Client: The target is the condensin complex subunit 1 N-terminal domain-containing protein from Aphanomyces astaci.

Target sequence: MSSSAKVKSSGVRRSSRPDADRSDDQRKEKDPLALRQLSTPDDLDTYMEKLYEEDMESKLDGITQILNLSEYGANIEMLVQNEAVLNDEYKKNYDFTLHMMRIFWCYSNFLQLHPILSNYRIGAITLKIVDFEVKRHQLRIEEEKLLQESLVKASHEHPDVLAKLKSEAKKNKKRSKKQDQLLFVCLSVLFNLSEDIHTERKMVKKKIVHFLAKMLDRVTPDLVILTLGFLKKLR

Starting minibinder: SDLIFIYFIYSQLRFYLFNRRNDIDDDDVREQLIRFMARFFARHGGGDYDVEELYDILSSMDDDDLDELAEFLFDFLAEFLERQ

Structure prediction before any mutation:
Amino acid sequence: MSSSAKVKSSGVRRSSRPDADRSDDQRKEKDPLALRQLSTPDDLDTYMEKLYEEDMESKLDGITQILNLSEYGANIEMLVQNEAVLNDEYKKNYDFTLHMMRIFWCYSNFLQLHPILSNYRIGAITLKIVDFEVKRHQLRIEEEKLLQESLVKASHEHPDVLAKLKSEAKKNKKRSKKQDQLLFVCLSVLFNLSEDIHTERKMVKKKIVHFLAKMLDRVTPDLVILTLGFLKKLR
Amino acid sequence: SDLIFIYFIYSQLRFYLFNRRNDIDDDDVREQLIRFMARFFARHGGGDYDVEELYDILSSMDDDDLDELAEFLFDFLAEFLERQ
Repeated sequence: MSSSAKVKSSGVRRSSRPDADRSDDQRKEKDPLALRQLSTPDDLDTYMEKLYEEDMESKLDGITQILNLSEYGANIEMLVQNEAVLNDEYKKNYDFTLHMMRIFWCYSNFLQLHPILSNYRIGAITLKIVDFEVKRHQLRIEEEKLLQESLVKASHEHPDVLAKLKSEAKKNKKRSKKQDQLLFVCLSVLFNLSEDIHTERKMVKKKIVHFLAKMLDRVTPDLVILTLGFLKKLR
Repeated sequence: SDLIFIYFIYSQLRFYLFNRRNDIDDDDVREQLIRFMARFFARHGGGDYDVEELYDILSSMDDDDLDELAEFLFDFLAEFLERQ
């Protein structure tokens, strides 16, 4: 009878179960602490099934629970075979993509798992994500510039126009910082996978140096440091 | 095995510290780290605390204290893993 079977203390209770109150725990969905301690490996199939649900909230819950179980190696093959991961639909939600890449990052620290990660093209998928995010950032910057030019031309002497420009700039800075979380994880995965010389050469052929150069323009110091370390490795 | 778990908490520590050092607020990352640390200390900490007690202790820490603990554990695990 594990400690998770009966979490509640009934010390004050005159009752507690006819002391045979076992930890035959009828788990309640609202027991906050006992329910939130750990994901369980026995529920892995259930979490994987959530990746096929149509709503993103269910997908996000599934991938989050899988991340909590990342120390179990069997997860990687089941995850990369899942069509939701392979169909790029995960790109539609930032938090899903980040959790997915954090799972791959954890596995990429194990040299023994690099053949599996390479077999399922995790390096190529990661580089596609970096390419997508770099392009998204460039579009956002261009849109902000055009908005600034339009608002200045129409009302450049009004304080409310200036306040709107400052608010939009602040929002874009916050979005850029969130984006740097994902880029840091992605580059960390690519850096780890580059231990294999054949994988490194494939990355160079797919122009990873171009994408690393784009990272040098980012304002997040630890991302720039990782990027410089990666460029040094590629020499 | 324990080495696998140590690598996973190492990754969580590195990501948490990246966010903190770069002024990125992410409550989900903080919560995830606390859950992994509670499991780690319950398993390897040498005390009599269970996972729920350790979660409560870690959740109640202010951010500066949690950062110090995370930095210490990260440095310790980095050194341990380098010897492996």

Consultant: All structures and binding outcomes here are computed predictions, not measurements.

Client: Does R35Q compromise recognition of the target?

Consultant: No, predicted recognition improves. The binder's Arg35, in helix 2, lies against the target's Arg36, close to a like charge. In a shifted pose, Gln35 hydrogen-bonds to the target's Ser39, Asn68 and Gln37 backbone. Trading repulsion for neutral hydrogen bonds probably helps. This variant becomes the baseline.

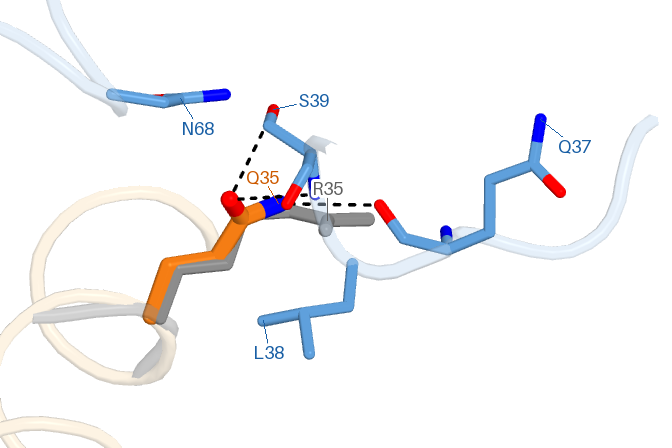
R35Q by target Gln37, Leu38, Ser39 and Asn68, with the old binder overlaid on the new pose (old side chain gray, new orange, target blue). Throughout, dashed lines are the polar contacts of just the one model drawn; some don't hold up in repeat predictions, and the text doesn't count them.

Client: How do S11N, H44Y and F76E affect the thermodynamic favourability of binding?

Consultant: It goes up in the predictions, and all three join the baseline. Asn11, in helix 1, keeps serine's hydrogen bond to the target's Asn109 and also nestles against its Trp105 and Cys106. Binder positions 44 and 76 make no lasting contact, so Asn11 is the likeliest contributor, though it isn't tested alone.

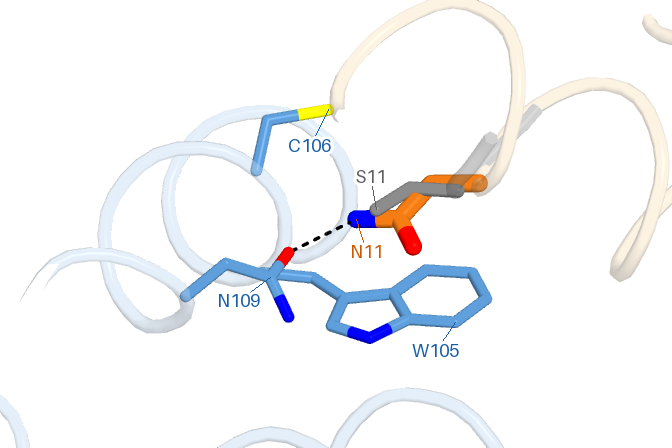
S11N with target Trp105, Cys106 and Asn109.

Client: Describe how the I57E variant binds compared with the baseline.

Consultant: It is predicted to bind about as well. Neither side chain at this helix 3 position engages the target, which may explain why the added charge is tolerated. The baseline stands.

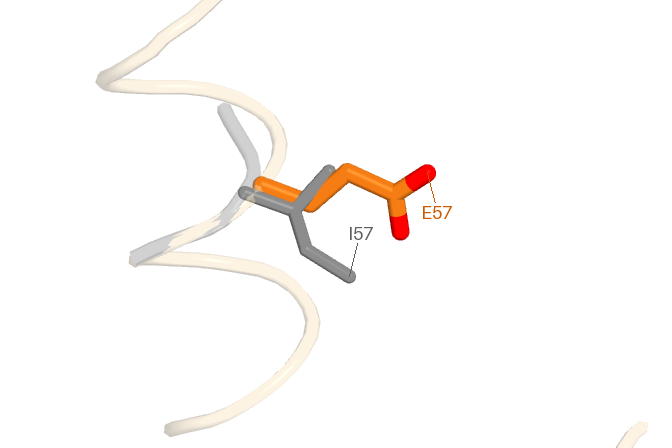
I57E, with no target residue close enough to draw.

Client: Are F41Y, L58F and F72D expected to increase affinity?

Consultant: No, little change is expected. These positions, in binder helices 2, 3 and 4, make no lasting target contact before or after. None is kept.

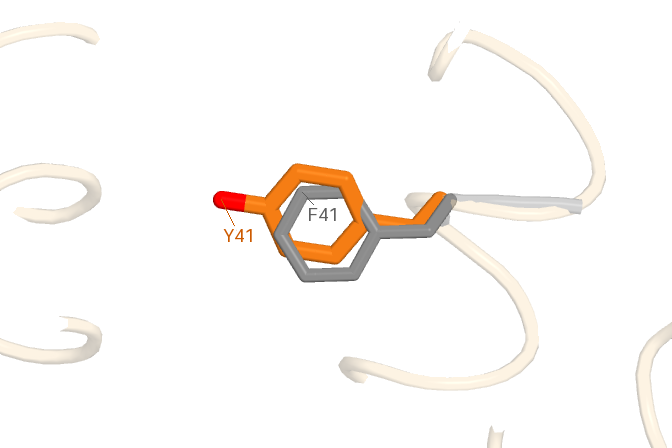
F41Y, with no target residue near enough to show.

Client: Comment on whether F5K, N19L and F36H favour or disfavour binding.

Consultant: They strongly disfavour predicted binding and are dropped. Lys5 touches the target's Glu71, as phenylalanine does, while Leu19 cannot make asparagine's hydrogen bond to the target's Gln181. His36 stays against the target's Asn68 and adds a hydrogen bond to its Ser70, but the binder's Phe15 and Phe18 lose contacts. The blame can't be apportioned.

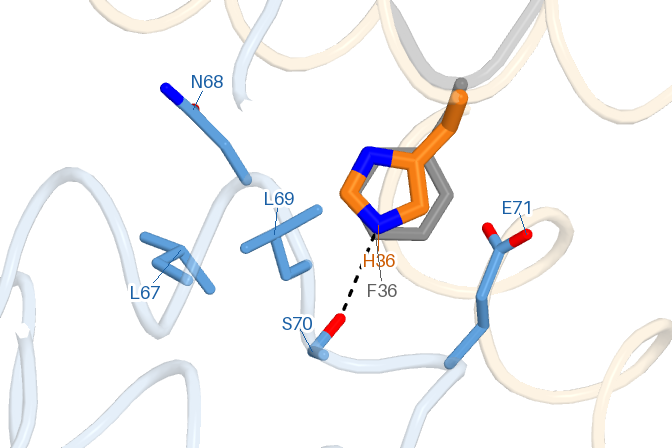
F36H with target Leu67, Asn68, Leu69, Ser70 and Glu71.

Client: Do F8Y, N11G and F15L compromise recognition?

Consultant: Yes, predicted recognition suffers, so the baseline holds. All three lie in helix 1, and the pose shifts. Tyr8 gains the target's Leu67 and Ile103 but loses Glu71 and Phe110. Gly11 gives up the bond to the target's Asn109, and Leu15 no longer reaches its Leu98, Trp105 or Phe184. The smaller side chains probably leave this largely hydrophobic surface underfilled.

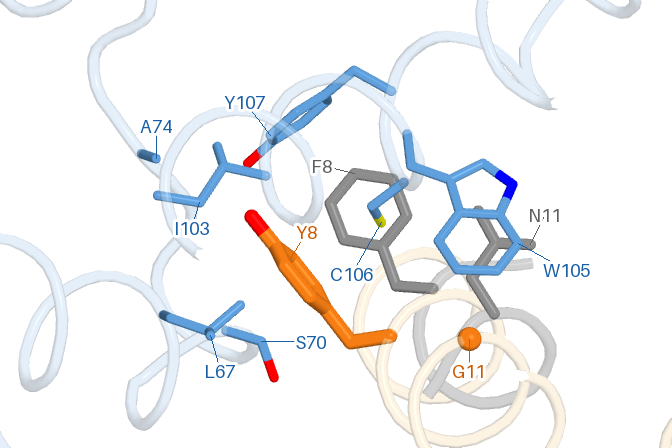
F8Y and N11G near target Leu67, Ser70, Ile103, Trp105, Cys106 and Tyr107.

Client: What do I24W, Q32T and V51A do to the favourability of binding?

Consultant: The predictions have it rising, and all three enter the baseline. Trp24, in a binder loop, covers the target's Lys177 and Gln181 as isoleucine does, perhaps more broadly. Thr32 stays against the target's Leu67 but exchanges hydrogen bonds to His99 and Arg102 for one to Asn68. Ala51 mostly withdraws from the target's Leu38. These contacts don't clearly explain the gain.

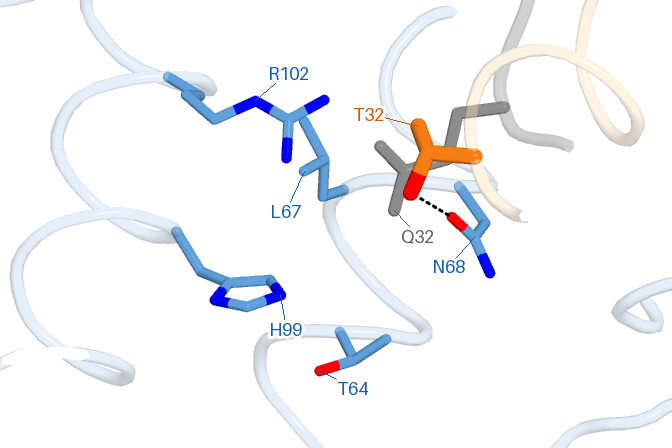
Q32T with target Thr64, Leu67, Asn68, His99 and Arg102.

Client: How does a variant with F18L, A38P and R39Q compare with the baseline?

Consultant: It is predicted to bind far more weakly, in a shifted pose, and is discarded. Leu18 loses phenylalanine's contact with the target's Thr220. Gln39 forfeits arginine's salt bridge to the target's Glu71, hydrogen bond to the Asn68 backbone and contact with Tyr72. Pro38 makes no lasting contact and may distort helix 2. Any of these could contribute.

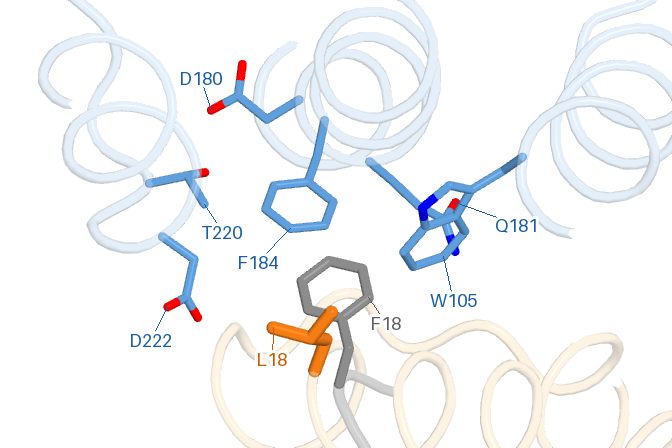
F18L with target Trp105, Asp180, Gln181, Phe184, Thr220 and Asp222.

Client: Is A38Y expected to increase affinity?

Consultant: No, a decrease is expected, so alanine stays. The binder's Ala38 only grazes the target's Leu38, whereas tyrosine rests against it. However, the pose shifts, and helix 1 loses contacts with the target's Asn109 and Phe184. The bulky ring may gain its local contact at the expense of the wider fit.

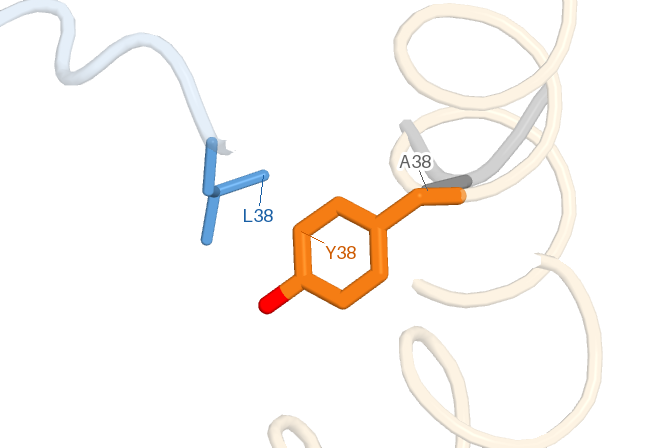
A38Y beside target Leu38.

Client: Do F36N, G45I and E52I favour or disfavour binding?

Consultant: They disfavour it in the predictions and are left out. Asn36 replaces ring packing against the target's Asn68 with a hydrogen bond to its backbone. Ile52 retains little of glutamate's contact with the target's Leu38, and loop position 45 stays out of contact. The pose shifts, and the binder's Gln35 and Tyr55 lose their bonds to the target's Gln37 backbone.

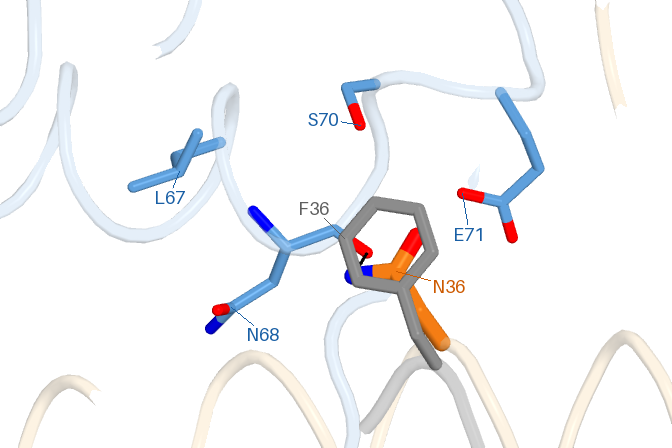
F36N with target Leu67, Asn68, Ser70 and Glu71.

Client: Does F36N alone compromise recognition?

Consultant: Yes, predicted recognition is poorer, so Phe36 remains. Asparagine only brushes the target's Asn68 and Glu71, and helix 1 loses contacts with the target's Cys106, Asn109 and Phe184. This suggests that the hydrophobic ring helps seat the binder, which also fits the earlier variant containing histidine.

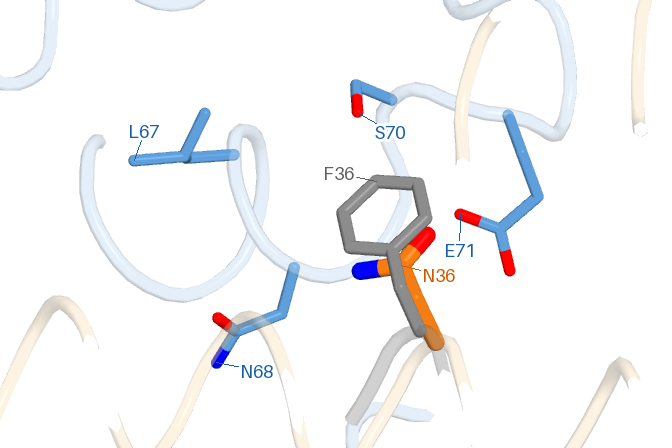
F36N on its own, near target Leu67, Asn68, Ser70 and Glu71.

Client: How is the favourability of binding affected by F15Y, E31Q and F41M?

Consultant: It is essentially unaffected in the predictions, and the baseline is unchanged. Tyr15 keeps the target's Arg102, Trp105 and Val185 but loses Leu98, Gln181 and Phe184. Gln31 moves from skimming the target's Gln37 to lying against its Arg36, while Met41 stays clear. New polar contacts from the binder's Asp27 and Asp28 may offset the losses.

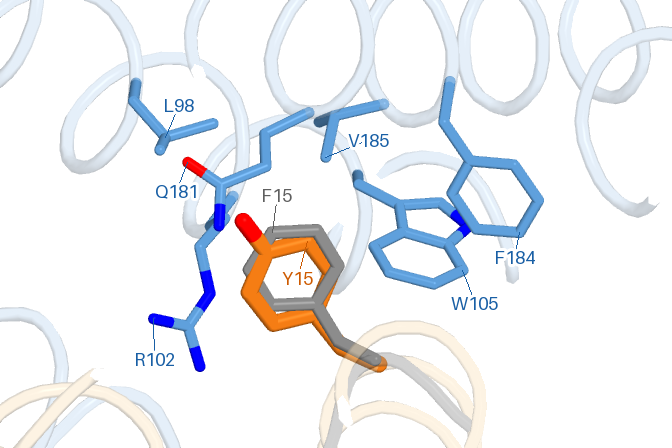
F15Y with target Leu98, Arg102, Trp105, Gln181, Phe184 and Val185.

Client: Describe how a variant with A51E, E52D and D65Y binds relative to the baseline.

Consultant: Its predicted binding is much weaker, and it is set aside. In helix 3, Glu51 and Asp52 leave the target's Leu38 for its Arg36, where Asp52 forms a salt bridge. Tyr65 makes no lasting contact. The pose shifts, and the binder's Phe8 and Phe15 lose aromatic partners, a cost that apparently outweighs the new charge pair.

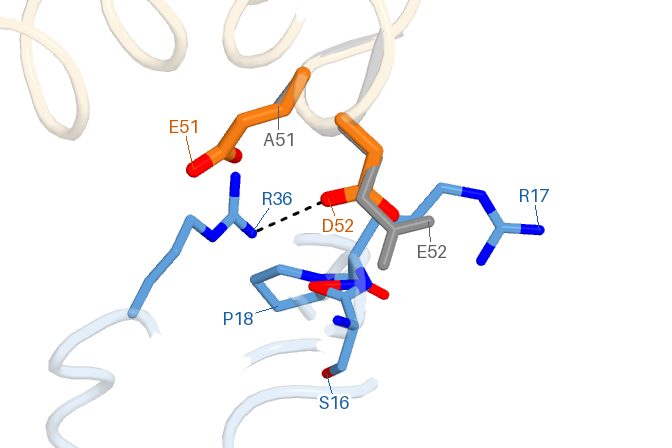
E52D and A51E by target Ser16, Arg17, Pro18 and Arg36, with the old binder overlaid on the new pose.

Client: Should D27E, R39H and Y55W be expected to raise affinity?

Consultant: No, it is expected to fall, so none is adopted. In a shifted pose, His39 gains contacts around the target's Leu38 and Leu69 but lacks the salt bridge to Glu71. Trp55 still lies along the target's Arg36 to Leu38, without tyrosine's backbone hydrogen bonds. Glu27 scarcely reaches the target's Arg36. The lost polar interactions plausibly matter most.

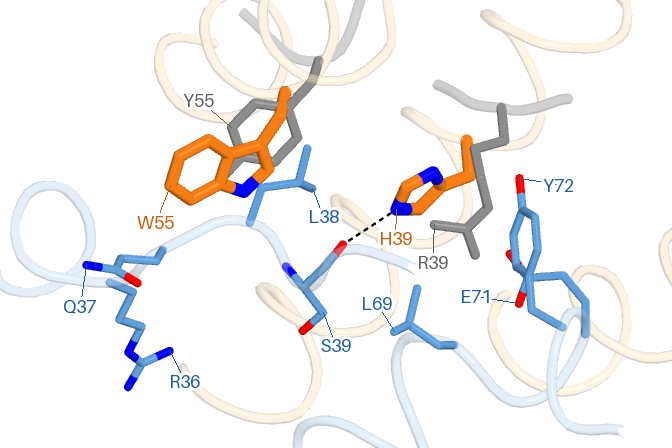
R39H and Y55W with target Arg36, Gln37, Leu38, Ser39, Leu69, Glu71 and Tyr72.

Client: Comment on whether F8M, W24I and Q35L favour binding.

Consultant: They are predicted to disfavour it, and the baseline stays. The pose shifts, with Met8 losing the target's Glu71 and Phe110, while Ile24 touches the same residues as tryptophan. Leu35 keeps only the target's Asn68 and cannot make glutamine's hydrogen bonds. That hints that position 35 needs more than the absence of charge, though the effects aren't separated.

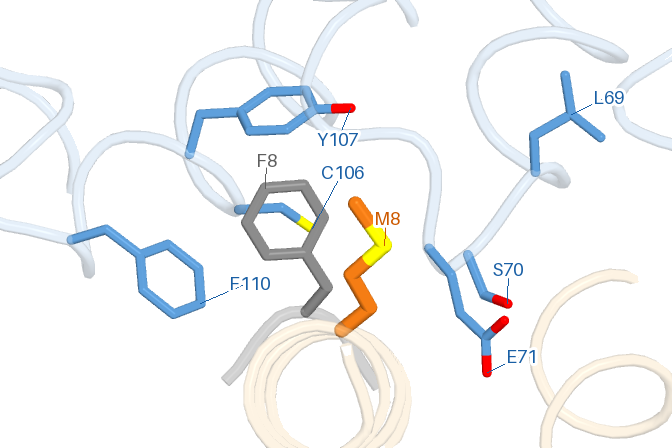
F8M with target Leu69, Ser70, Glu71, Cys106, Tyr107 and Phe110.

Client: Do Q12E, D26S and D62A compromise recognition?

Consultant: Yes, predicted recognition weakens, so they aren't kept. Glu12 turns a hydrogen bond with the target's Arg102 into a salt bridge, but Ser26 loses aspartate's hydrogen bond to the target's Gln181. Position 62 stays out of contact. The lost bond may matter, or burying the new charge may be costly.

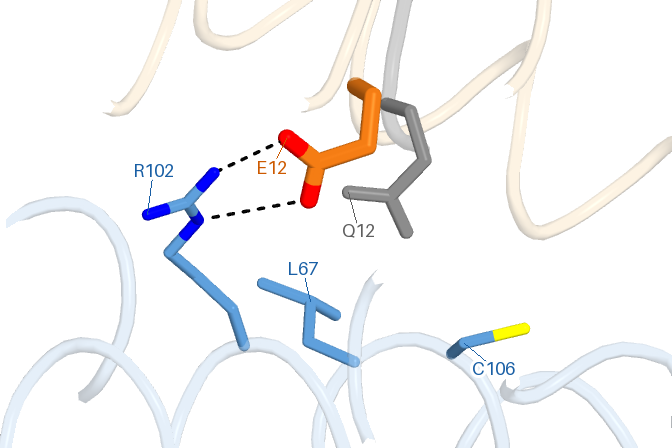
Q12E with target Leu67, Arg102 and Cys106.

Client: What does D62P do to the favourability of binding?

Consultant: It is predicted to stay about level. Neither side chain holds a target contact, and the binder loop seems to accommodate proline. The baseline is retained.

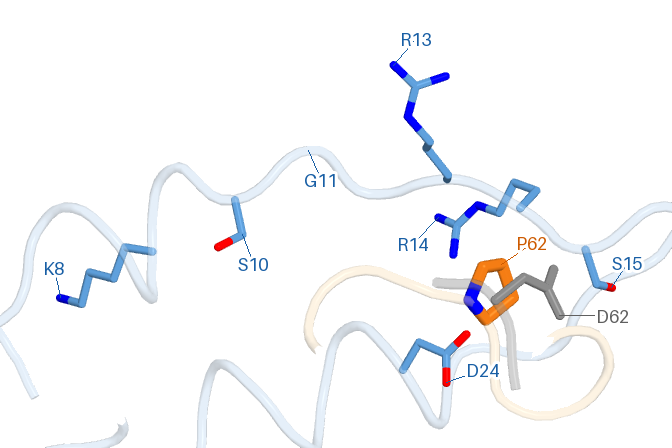
D62P near target Lys8, Ser10, Gly11, Arg13, Arg14, Ser15 and Asp24.

Client: Which design is best overall?

Consultant: The one carrying S11N, I24W, Q32T, R35Q, H44Y, V51A and F76E. It is predicted to bind far better than the start, with a confidently modelled interface.

Final sequence: SDLIFIYFIYNQLRFYLFNRRNDWDDDDVRETLIQFMARFFARYGGGDYDAEELYDILSSMDDDDLDELAEFLFDELAEFLERQ

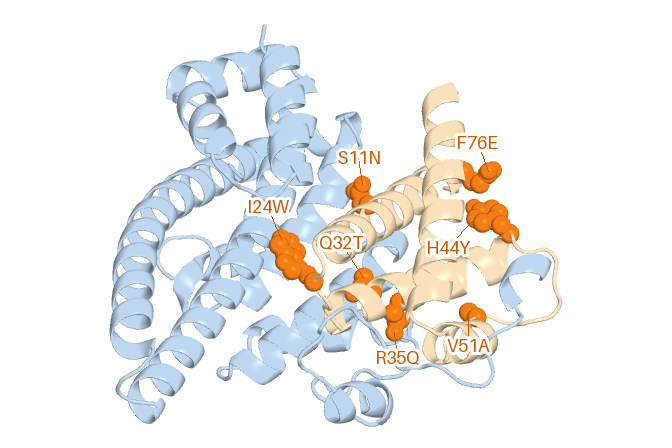
The final complex, with the target pale blue, the binder pale orange and side chains differing from the start as orange spheres.

Client: What does this target want from a binder?

Consultant: The predictions favour aromatic rings along binder helix 1: Phe8 against the target's Tyr107 and Phe110, Phe15 against its Trp105 and Val185, and Phe18 against its Phe184. Tyrosine at 15 appears tolerable. Around them, they favour hydrogen bonds from binder Asn11 to target Asn109, Gln12 to Arg102, and Asn19 and Asp26 to Gln181, with the binder's Trp24 alongside.

In helix 2, they favour a neutral hydrogen-bonding side chain at 35, a small one at 38 and phenylalanine at 36, each supported by a single mutation. Evidence from combined mutations also favours Thr32 by the target's Asn68, Arg39 paired with its Glu71, and Tyr55 bonding to its backbone at Arg36 and Gln37.

They argue against a positive charge at 35, shrinking the interface rings, and adding bulk or salt bridges that pull helix 1 from its aromatic partners. Binder positions 41, 57, 58, 62 and 72 appear tolerant of the mutations tried.